Mutating an antibody Fv against a universal stress protein

The target is a universal stress protein from Halobacteriales, or possibly one domain of it: MNNRVLVPVDGSENAWKAFEFAINEHNDDTLVVLYVVNPLEGEYELTGAKKRAKKRSKQIEQEVHDRVAEHNNSVDLQYVTREGRPQEEILAYIDESNIDQVVIGTRGLSGIKRILMGSVTETIVRKASVPVNVI

The starting antibody Fv has these variable domains: VH: QVQLQQSGDDLVKPGASVKLSCKASGYTFSKKNMDWIKQRPGQGLEWIGRINTGSGRAYYNEIFKGKATLTVDISSSTAYIQLSSLSSEDSAVYFCARQWNGGPNFAYWGQGTSVTVSS VL: DIQMTQSPASLSASVGETVTITCRTSGDVYSNLAWYQQKQGKSPQLLVYNSNKLLDGVPSRFSGSGSVTQYTLKISSLQPEDFGNYYCQHDTQKPITFGGGTKVEIK

Predicted structure:
């Protein structure tokens, strides 16, 4: 029996570290990689923000496949895109899609070492209905 | 093999309620969500909602809140939909459906239950 | 809600022809688009997921394509068993919505 392990990603280094952890530790499970497009990200969301979000989603999907290939791993993988606020969409997906556990990065940042946990990760740890492994 | 067996068709009066069942076999019932879809005669498909079969938590299309109630009985591997305050607009075929292992789309469907609301 | 508009609403074609069904979405669905076939009196059957990936066991004459808000199901070399209704569906946000359907009739 394989579990469904949710791995939220946003393209940050910490998200990729969490994803690579999941590849190695859950190689006999189904990995569900979730990218949440936040339509409120960026000041002018009507034209430029939507094009950037689409391009970023394709880049993230390609990076997911590239990293799986680099691990020479036949992990059962699903890539999923949702639109909305990250913490709200991640929590909803956990309940709506029979997720057994979450593997999530500590924070999405570069160069800021004093922030131990990002606001999305903190919300997920506090509110999720399943185990959360913070990498 | 995954199978979803739905209860028999119903003829009901306006204002009544009806409870339809969907019995699952061929997999661990509590590990996969169950969705319900409505199809009126000669019309397209409408998503009613989804129930997490392990927790019993249901999520509804807003237009079906107050109309539909989704429940499960894990011990019998059965999902239920209750439709309340029936009117002619509720006359339809109701499907249960399950996501496939590789994604969120519905690869497994029950045979459908026809509900007819007569005057 | 994301509205799904299919075209054409119906079509007639001969065995061996190639037909194309289009699904236009009111917002970007990020290729989270599926196609279903429903024969008269039967349950829908999943054909295509993630816009262009065939479910195992689906004949290779079916193919999906598209991105953003424009998606296409192509049936090459139409067979008698391909008549019926076809629906697109997204799962990008709630509620999940389906297209209005395309009826394919075999001459």
């Amino acid at each position: 029996m394989n579990n469904r392990v949710l791995v939220p990603v946003d393209g940050s280094e910490n998200a990729w570290k969490a994803f690579e952890f999941a590849i190695n530790e859950h190689n006999d499970d189904t990995l569900v990689v979730l990218y949440v497009v936040n339509p409120l990200e960026g000041e002018y969301e009507l034209t430029g923000a939507k094009k950037r979000a689409k391009k970023r989603s394709k880049q993230i999907e390609q990076e997911v496949h590239d990293r799986v290939a680099e691990h020479n791993n036949s992990v059962d993988l699903q890539y999923v895109t949702r639109e909305g606020r990250p913490q709200e969409e991640i929590l909803a997906y956990i309940d709506e899609s029979n997720i057994d556990q979450v593997v999530i990065g500590t924070r999405g940042l570069s160069g800021i070492k004093r922030i131990l946990m990002g606001s999305v990760t903190e919300t997920i740890v506090r509110k999720a209905s399943v185990p959360v492994n913070v990498i | 093999q995954v199978q979803l067996q739905q209860s028999g068709d119903d003829l009901v009066k306006p204002g009544a309620s009806v409870k339809l069942s969907c019995k699952a076999s061929g997999y661990t019932f509590s590990k996969k969500n169950m969705d319900w879809i409505k199809q009126r005669p000669g019309q397209g498909l409408e998503w009613i909602g989804r129930i997490n079969t392990g927790s019993g938590r249901a999520y509804y299309n807003e237009i079906f809140k107050g109309k539909a109630t989704l429940t499960v009985d894990i011990s019998s591997s059965t999902a239920y939909i209750q439709l309340s305050s029936l009117s002619s607009e509720d006359s339809a075929v109701y499907f249960c459906a399950r996501q496939w292992n590789g994604g969120p789309n519905f690869a497994y469907w029950g045979q459908g239950t026809s509900v007819t609301v007569s005057s | 809600d994301i509205q799904m508009t299919q075209s054409p609403a119906s079509l007639s074609a001969s065995v061996g022809e190639t037909v194309t069904i289009t699904c236009r979405t009111s917002g970007d669905v990020y290729s989270n688009l599926a196609w279903y076939q429903q024969k008269q009196g039967k349950s829908p059957q999943l054909l295509v997921y993630n816009s262009n990936k065939l479910l195992d066991g689906v004949p290779s004459r079916f193919s999906g394509s598209g991105s953003v808000t424009q998606y296409t199901l192509k049936i090459s070399s139409l067979q008698p068993e391909d008549f019926g209704n076809y629906y697109c569906q997204h799962d990008t946000q709630k509620p999940i919505t389906f297209g209005g359907g395309t009826k394919v009739e075999i001459k």

Antibody residues are marked HC (heavy chain) or LC (light chain) and numbered sequentially along each chain. Residues without a chain label belong to the target. The HC loops face an acidic stretch formed by Asp95 and Glu96 in a helix and Asn98 and Asp100 in the following loop, near the positively charged Arg4. CDR-H3 and the LC lie along the strand running from Asp76 to Arg82.

Nothing here is measured: the structures are computational predictions, and each effect is an assessment of the modelled interface. Every step mutates the best design so far, called the parent, and is compared with it.

Step 1. The mutation HC K31F puts an aromatic ring in CDR-H1, where the lysine forms a salt bridge with Asp100. Predicted affinity is far lower, and the parent is kept. The variant cannot be placed on the target with confidence, so its contacts are unknown. Phenylalanine can neither pair with a carboxylate nor donate a side-chain hydrogen bond, which probably makes it a poor match for this polar patch.

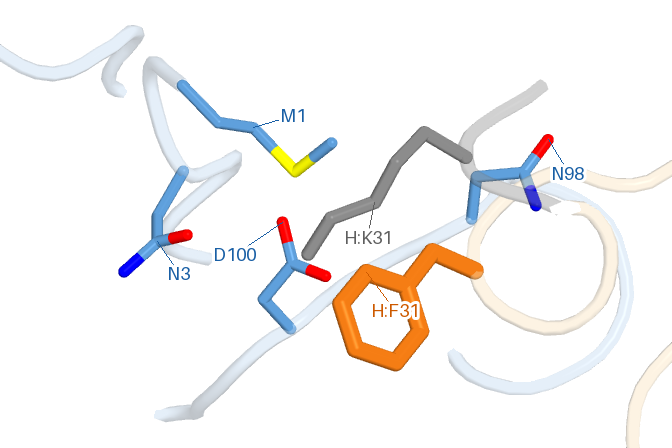
HC K31F is shown near Met1, Asn3, Asn98 and Asp100, with the old side chain in gray, the new one in orange and target residues in blue. The close-ups each come from a single predicted structure, whose polar contacts are dashed; a bond that most other predictions lack is treated as absent in the text.

Step 2. LC Asp91, in CDR-L3, meets Arg82 through a salt bridge and a backbone hydrogen bond. LC D91E keeps the charge and adds one methylene group. Predicted affinity is about the same, so the aspartate stays. The glutamate only grazes Arg82 and Ser97. Since the close pairing disappears at no evident cost, it may contribute little.

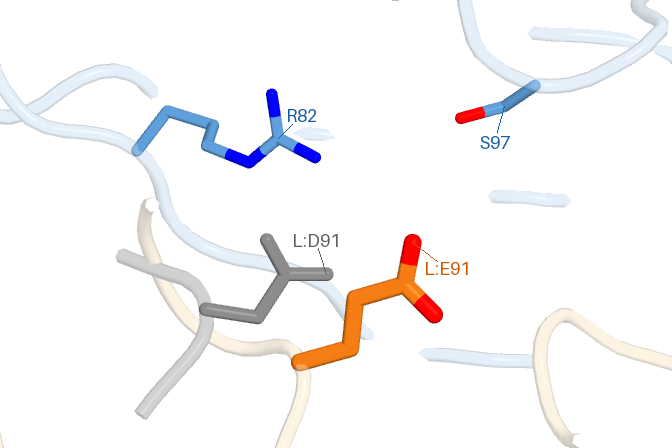
LC D91E is shown with Arg82 and Ser97.

Step 3. HC K32R exchanges one basic side chain for another in CDR-H1, where the lysine sits close to the like charge of Arg4. The variant has higher predicted affinity and becomes the parent. HC Arg32 lies against Asn98 and forms a salt bridge with Asp100. Elsewhere, HC Arg50 gains a hydrogen bond to the Glu96 backbone and HC Gln99 gains one to Asn98, while LC Thr92 loses its backbone bond with Glu83. The longer side chain, with its broad guanidinium group, seems to trade a repulsion for an attraction.

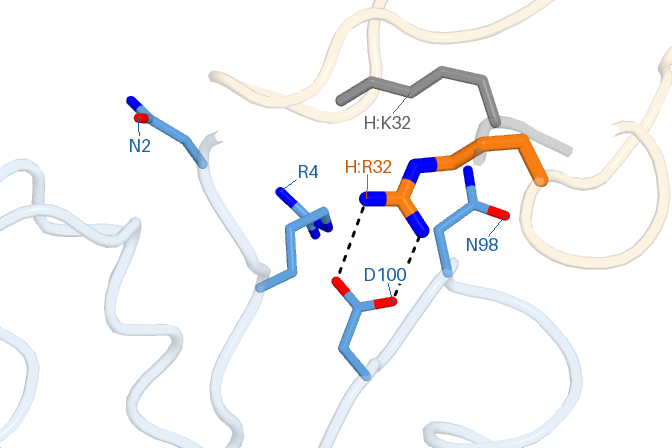
HC K32R is shown with Asn2, Arg4, Asn98 and Asp100.

Step 4. HC Asn33, also in CDR-H1, hydrogen-bonds to the backbone of Asp95 and Glu96. It rests against Asn98 and bonds to that residue through its own backbone. HC N33L substitutes a nonpolar side chain of similar shape. Predicted affinity falls sharply, and the mutation is dropped. No reliable binding mode emerges. The likely reason is that leucine would cover polar backbone groups at the helix end without replacing the hydrogen bonds the amide supplies.

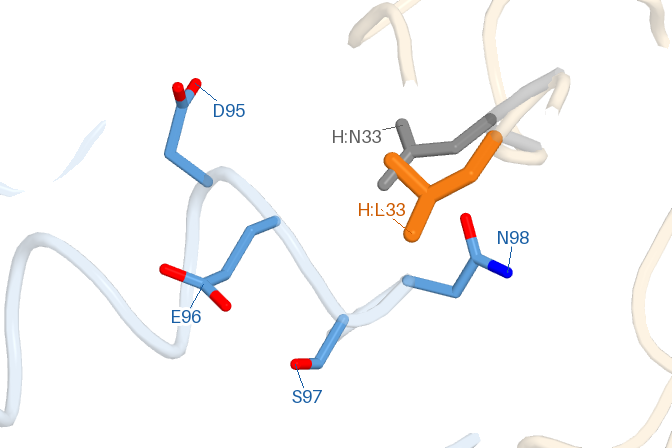
HC N33L, overlaid on the parent's pose, is shown with Asp95, Glu96, Ser97 and Asn98.

Step 5. HC N101I alters a CDR-H3 residue whose side chain hydrogen-bonds to the Asn2 backbone and whose own backbone bonds to Arg4 and Thr30. The result is lower predicted affinity, and the parent stands. The isoleucine lies against Asn2 and keeps the Arg4 bond, but the hydrogen bonds to Asn2 and Thr30 are gone. HC Lys31 gains a salt bridge to Asp100 and HC Arg32 a bond to the Asn2 backbone, evidently without making up the loss. Nonpolar contact appears a poor substitute for an amide beside the target's N-terminus.

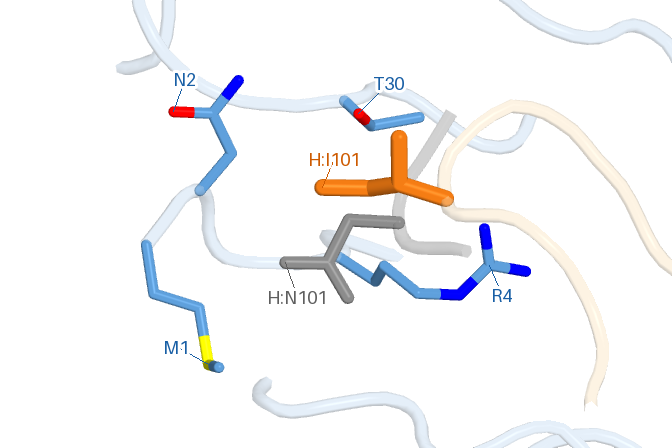
HC N101I is shown with Met1, Asn2, Arg4 and Thr30.

Step 6. HC Gly103, in CDR-H3, makes only glancing contact with Arg4 and Gln78, and HC G103D gives it an acidic side chain. Predicted affinity is lower, so the glycine is retained. The aspartate sits against Gln78 and forms a backbone hydrogen bond with it, and HC Lys31 pairs with Asp100. However, HC Arg32 leaves Asp100 for the like charge of Arg4, and the hydrogen bonds from HC Asn33 to Asp95 and from HC Gln99 to Asn98 are lost. A side chain here may shift the loop enough to disturb contacts elsewhere.

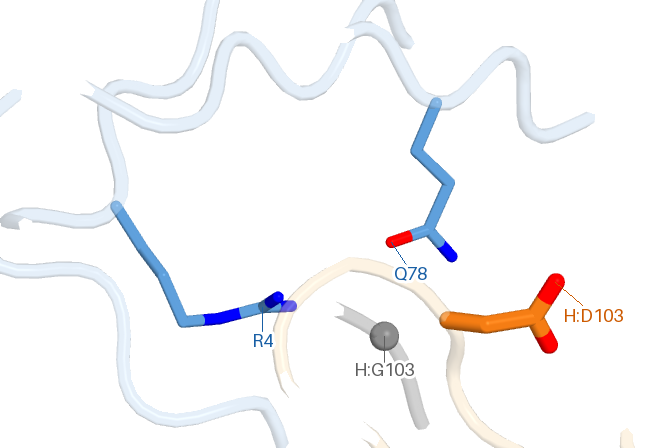
HC G103D is shown with Arg4 and Gln78.

Step 7. HC R32I places a branched hydrocarbon where the arginine lies against Asn98 and pairs with Asp100. Predicted affinity is much lower, and the arginine remains. The variant has no dependable modelled position on the target. Isoleucine lacks both the reach and the charge to engage Asp100, and comparison with step 3 suggests that both matter.

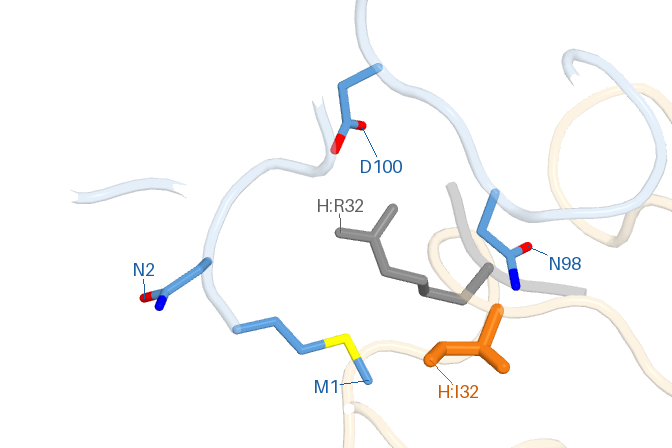
HC R32I is shown with Met1, Asn2, Asn98 and Asp100.

Step 8. In the current parent, HC Lys31 merely brushes Asn98. HC K31R lengthens this side chain while keeping it positive. Predicted affinity is higher, and the mutation is carried forward. HC Arg31 lies against Met1, hydrogen-bonds to Asn3 and forms a salt bridge with Asp100. HC Arg32 also gains a bond to the Asn2 backbone, and HC Asn101 settles against Arg4. Guanidinium can serve several polar partners at once, which plausibly explains why it suits this spot better than lysine or the phenylalanine of step 1.

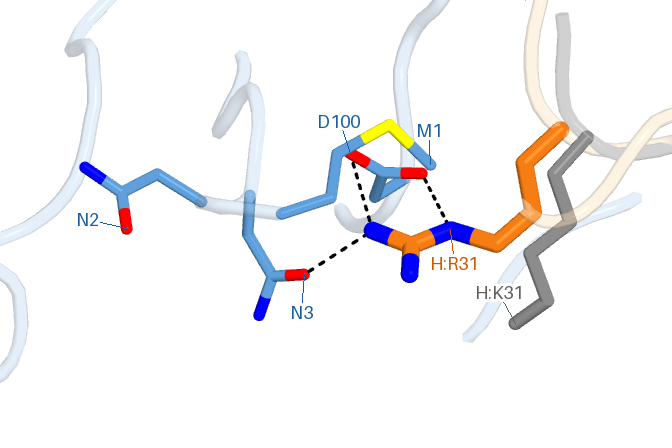
HC K31R is shown with Met1, Asn2, Asn3 and Asp100.

Step 9. HC G103S adds a small, neutral side chain to the glycine that skims Arg4 and Gln78. Predicted affinity drops steeply, and the parent is unchanged. The serine itself hardly reaches Gln78. HC Arg32 moves off Asn98 and toward Arg4, while HC Arg50 and HC Gln99 lose their hydrogen bonds to Glu96 and Asn98. LC Val68 gains contact with Lys54 and LC Asp91 pairs with Arg82, apparently too little to compensate. Since aspartate and serine both fare poorly, the loop may need a backbone shape or a close approach that only glycine allows.

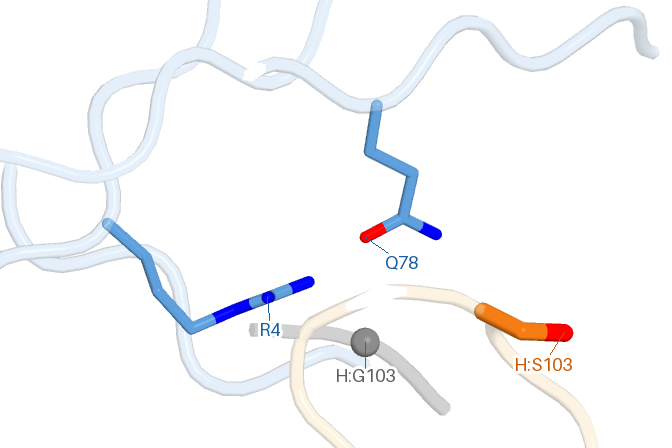
HC G103S is shown with Arg4 and Gln78.

Step 10. HC S55T adds a methyl group to a CDR-H2 residue that has no consistent contact with the target. There is no appreciable change in predicted affinity, and the serine is kept. The threonine only just reaches Asp95, so the position probably lies too near the rim for such a small change to matter.

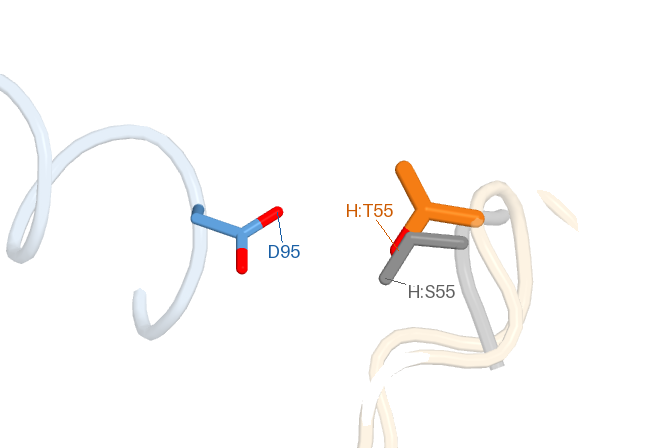
HC S55T is shown with Asp95.

Step 11. HC R57K and HC G103S are made together. The arginine, in CDR-H2, lightly touches Asp95, and the glycine lightly touches Arg4 and Gln78. The pair gives far lower predicted affinity, and neither mutation is kept. The lysine stays marginal to Asp95, the serine forms a backbone hydrogen bond with Gln78, and LC Asn32 gains a bond to the Thr81 backbone. HC Arg32, however, loses Met1, Asn98 and Asp100 and approaches Arg4, while HC Arg50 nears the like charge of Arg82. The serine alone caused a large predicted loss in step 9, so it is the likelier cause.

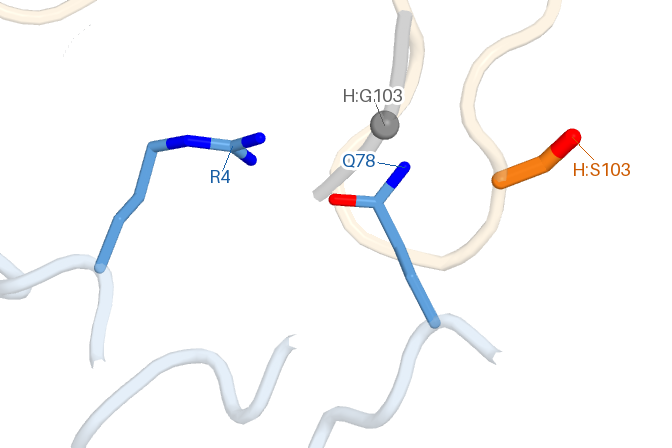
HC G103S, one of the two mutations in this step, is shown with Arg4 and Gln78.

Step 12. LC Y30Q replaces a CDR-L1 tyrosine that rests on Lys54, and LC K94P replaces a CDR-L3 lysine that forms a salt bridge with Glu96. Together they give higher predicted affinity, and the double mutant becomes the parent. LC Gln30 lies against Glu61 and Tyr79 and hydrogen-bonds to both the backbone and side chain of Thr81, whereas LC Pro94 only skims Arg82 and Glu96. LC Asp28 gains a salt bridge with Lys58, HC Asn101 contacts Met1, and HC Pro104 contacts Gln78. In exchange, HC Arg31 loses Met1 and Asn3, and HC Arg32 loses its bond to Asn2. The glutamine may anchor CDR-L1 to the strand and the proline may stiffen CDR-L3, but neither is tested alone, so the credit cannot be divided.

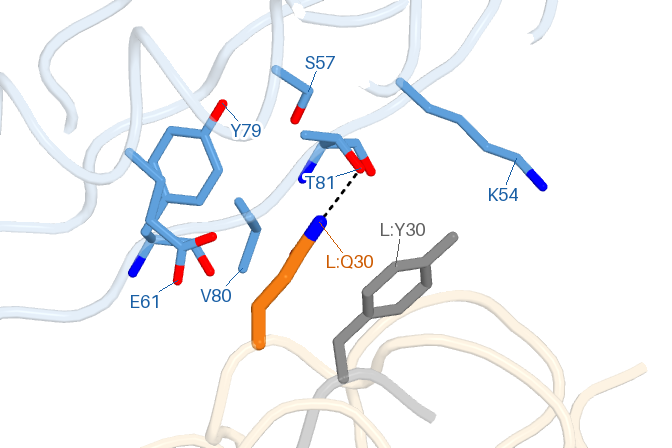
LC Y30Q is shown with Lys54, Ser57, Glu61, Tyr79, Val80 and Thr81.

Step 13. HC W100S removes a large aromatic ring from CDR-H3, at a position with no persistent target contact. Predicted affinity is essentially unchanged, and the parent is retained. The serine makes no lasting contact either, so even a residue within this central loop can be a bystander at the modelled interface.

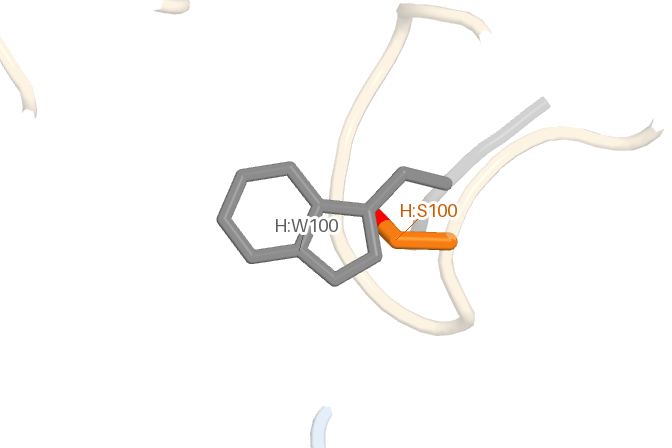
HC W100S is shown with no target residue close enough to be drawn.

Step 14. HC N52H and HC Y59R both alter CDR-H2. The asparagine sits against Asp95 and hydrogen-bonds to its backbone and side chain, while the tyrosine bonds to Asp95 and lies against Glu96. Predicted affinity is far lower, and both mutations are discarded. The histidine still touches Asp95 and the arginine grazes Glu96, but neither retains the hydrogen bonds. Either mutation could be responsible. Added positive charge near an acidic patch apparently cannot replace well-placed neutral donors here.

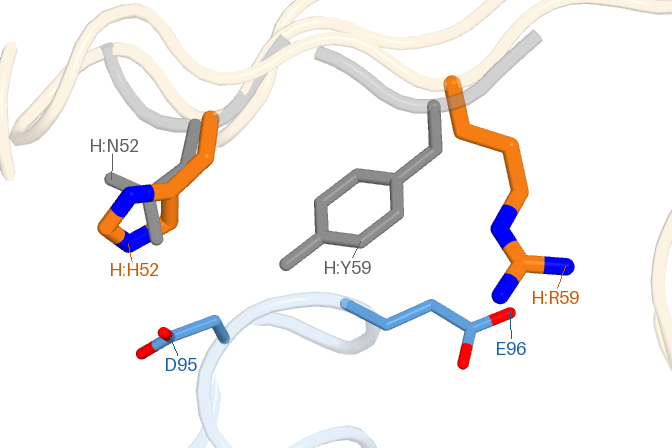
HC Y59R and HC N52H are shown with Asp95 and Glu96.

Step 15. HC G102D introduces a carboxylate at a CDR-H3 glycine that makes slight contact with Arg4 and Thr30. A large fall in predicted affinity leaves the parent in place. The aspartate lies against Asn2 and hydrogen-bonds to Asn2 and Thr30, but its neighbour HC Asn101 loses its own bonds to those residues. The new charge also sits near Asp76. The mutation thus seems to take over existing partners while adding a repulsion and restricting the loop.

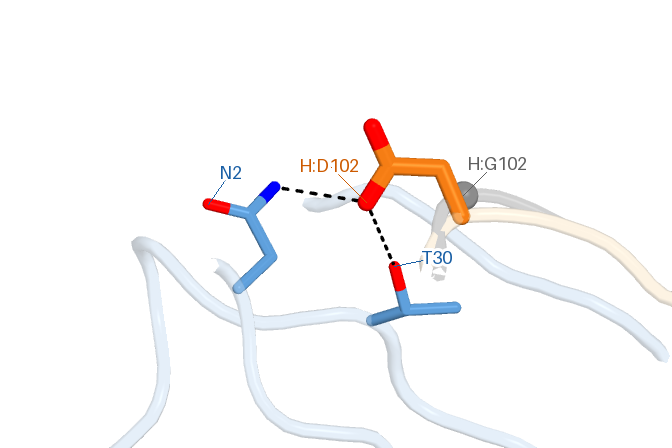
HC G102D is shown with Asn2 and Thr30.

Step 16. HC R57K is made on its own, shortening the side chain that lightly touches Asp95. Predicted affinity stays about level, and the arginine is kept. The lysine has no regular target contact. This tolerance supports the reading that the serine drove the loss in step 11.

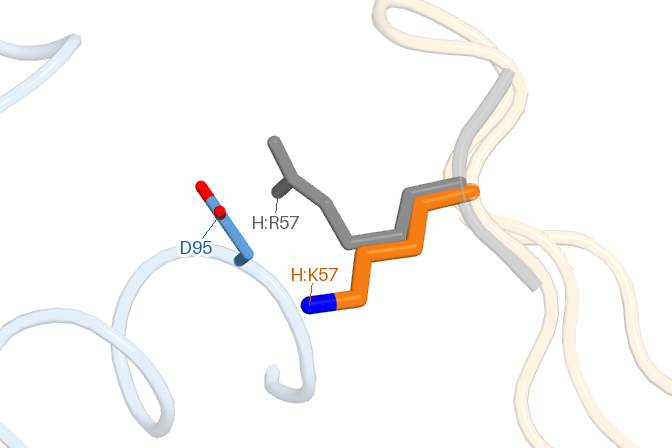
HC R57K is shown with Asp95.

The best design carries HC K31R, HC K32R, LC Y30Q and LC K94P. Its predicted affinity is far higher than that of the starting Fv, and its interface is modelled with moderate confidence.

Its sequences are: VH: QVQLQQSGDDLVKPGASVKLSCKASGYTFSRRNMDWIKQRPGQGLEWIGRINTGSGRAYYNEIFKGKATLTVDISSSTAYIQLSSLSSEDSAVYFCARQWNGGPNFAYWGQGTSVTVSS VL: DIQMTQSPASLSASVGETVTITCRTSGDVQSNLAWYQQKQGKSPQLLVYNSNKLLDGVPSRFSGSGSVTQYTLKISSLQPEDFGNYYCQHDTQPPITFGGGTKVEIK

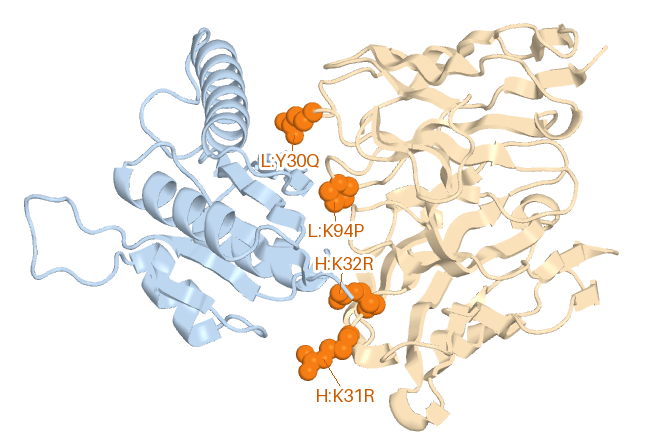
The final complex is shown with the target in pale blue, the antibody in pale orange and the side chains that differ from the start as orange spheres.

Against this target, the predictions favor a largely polar interface centred on the stretch from Asp95 to Asp100. Arginine is preferred at HC 32, where it pairs with Asp100, and at HC 31, although that residue's contacts are less persistent. HC Asn33, Arg50, Asn52, Tyr59 and Gln99 supply hydrogen bonds to Asp95, Glu96 and Asn98, several of them to the backbone. In CDR-H3, the models favor an amide at HC 101 for the target's N-terminus, followed by glycines at HC 102 and 103.

Along the strand, the favored LC combines Gln30, bonded to Thr81, with Pro94. It is supported by LC Asn32 at Gln78 and Tyr79, LC Thr92 at Arg82, and salt bridges from LC Asp28 to Lys58 and from LC Lys53 to Asp76. The substitutions tried at HC 55, 57 and 100 and LC 91 make little predicted difference. The predictions disfavor nonpolar side chains at HC 31, 32, 33 and 101, replacement of either CDR-H3 glycine, and loss of the CDR-H2 hydrogen bonds to Asp95. A new local contact is a poor bargain when it displaces this network or turns HC Arg32 toward Arg4.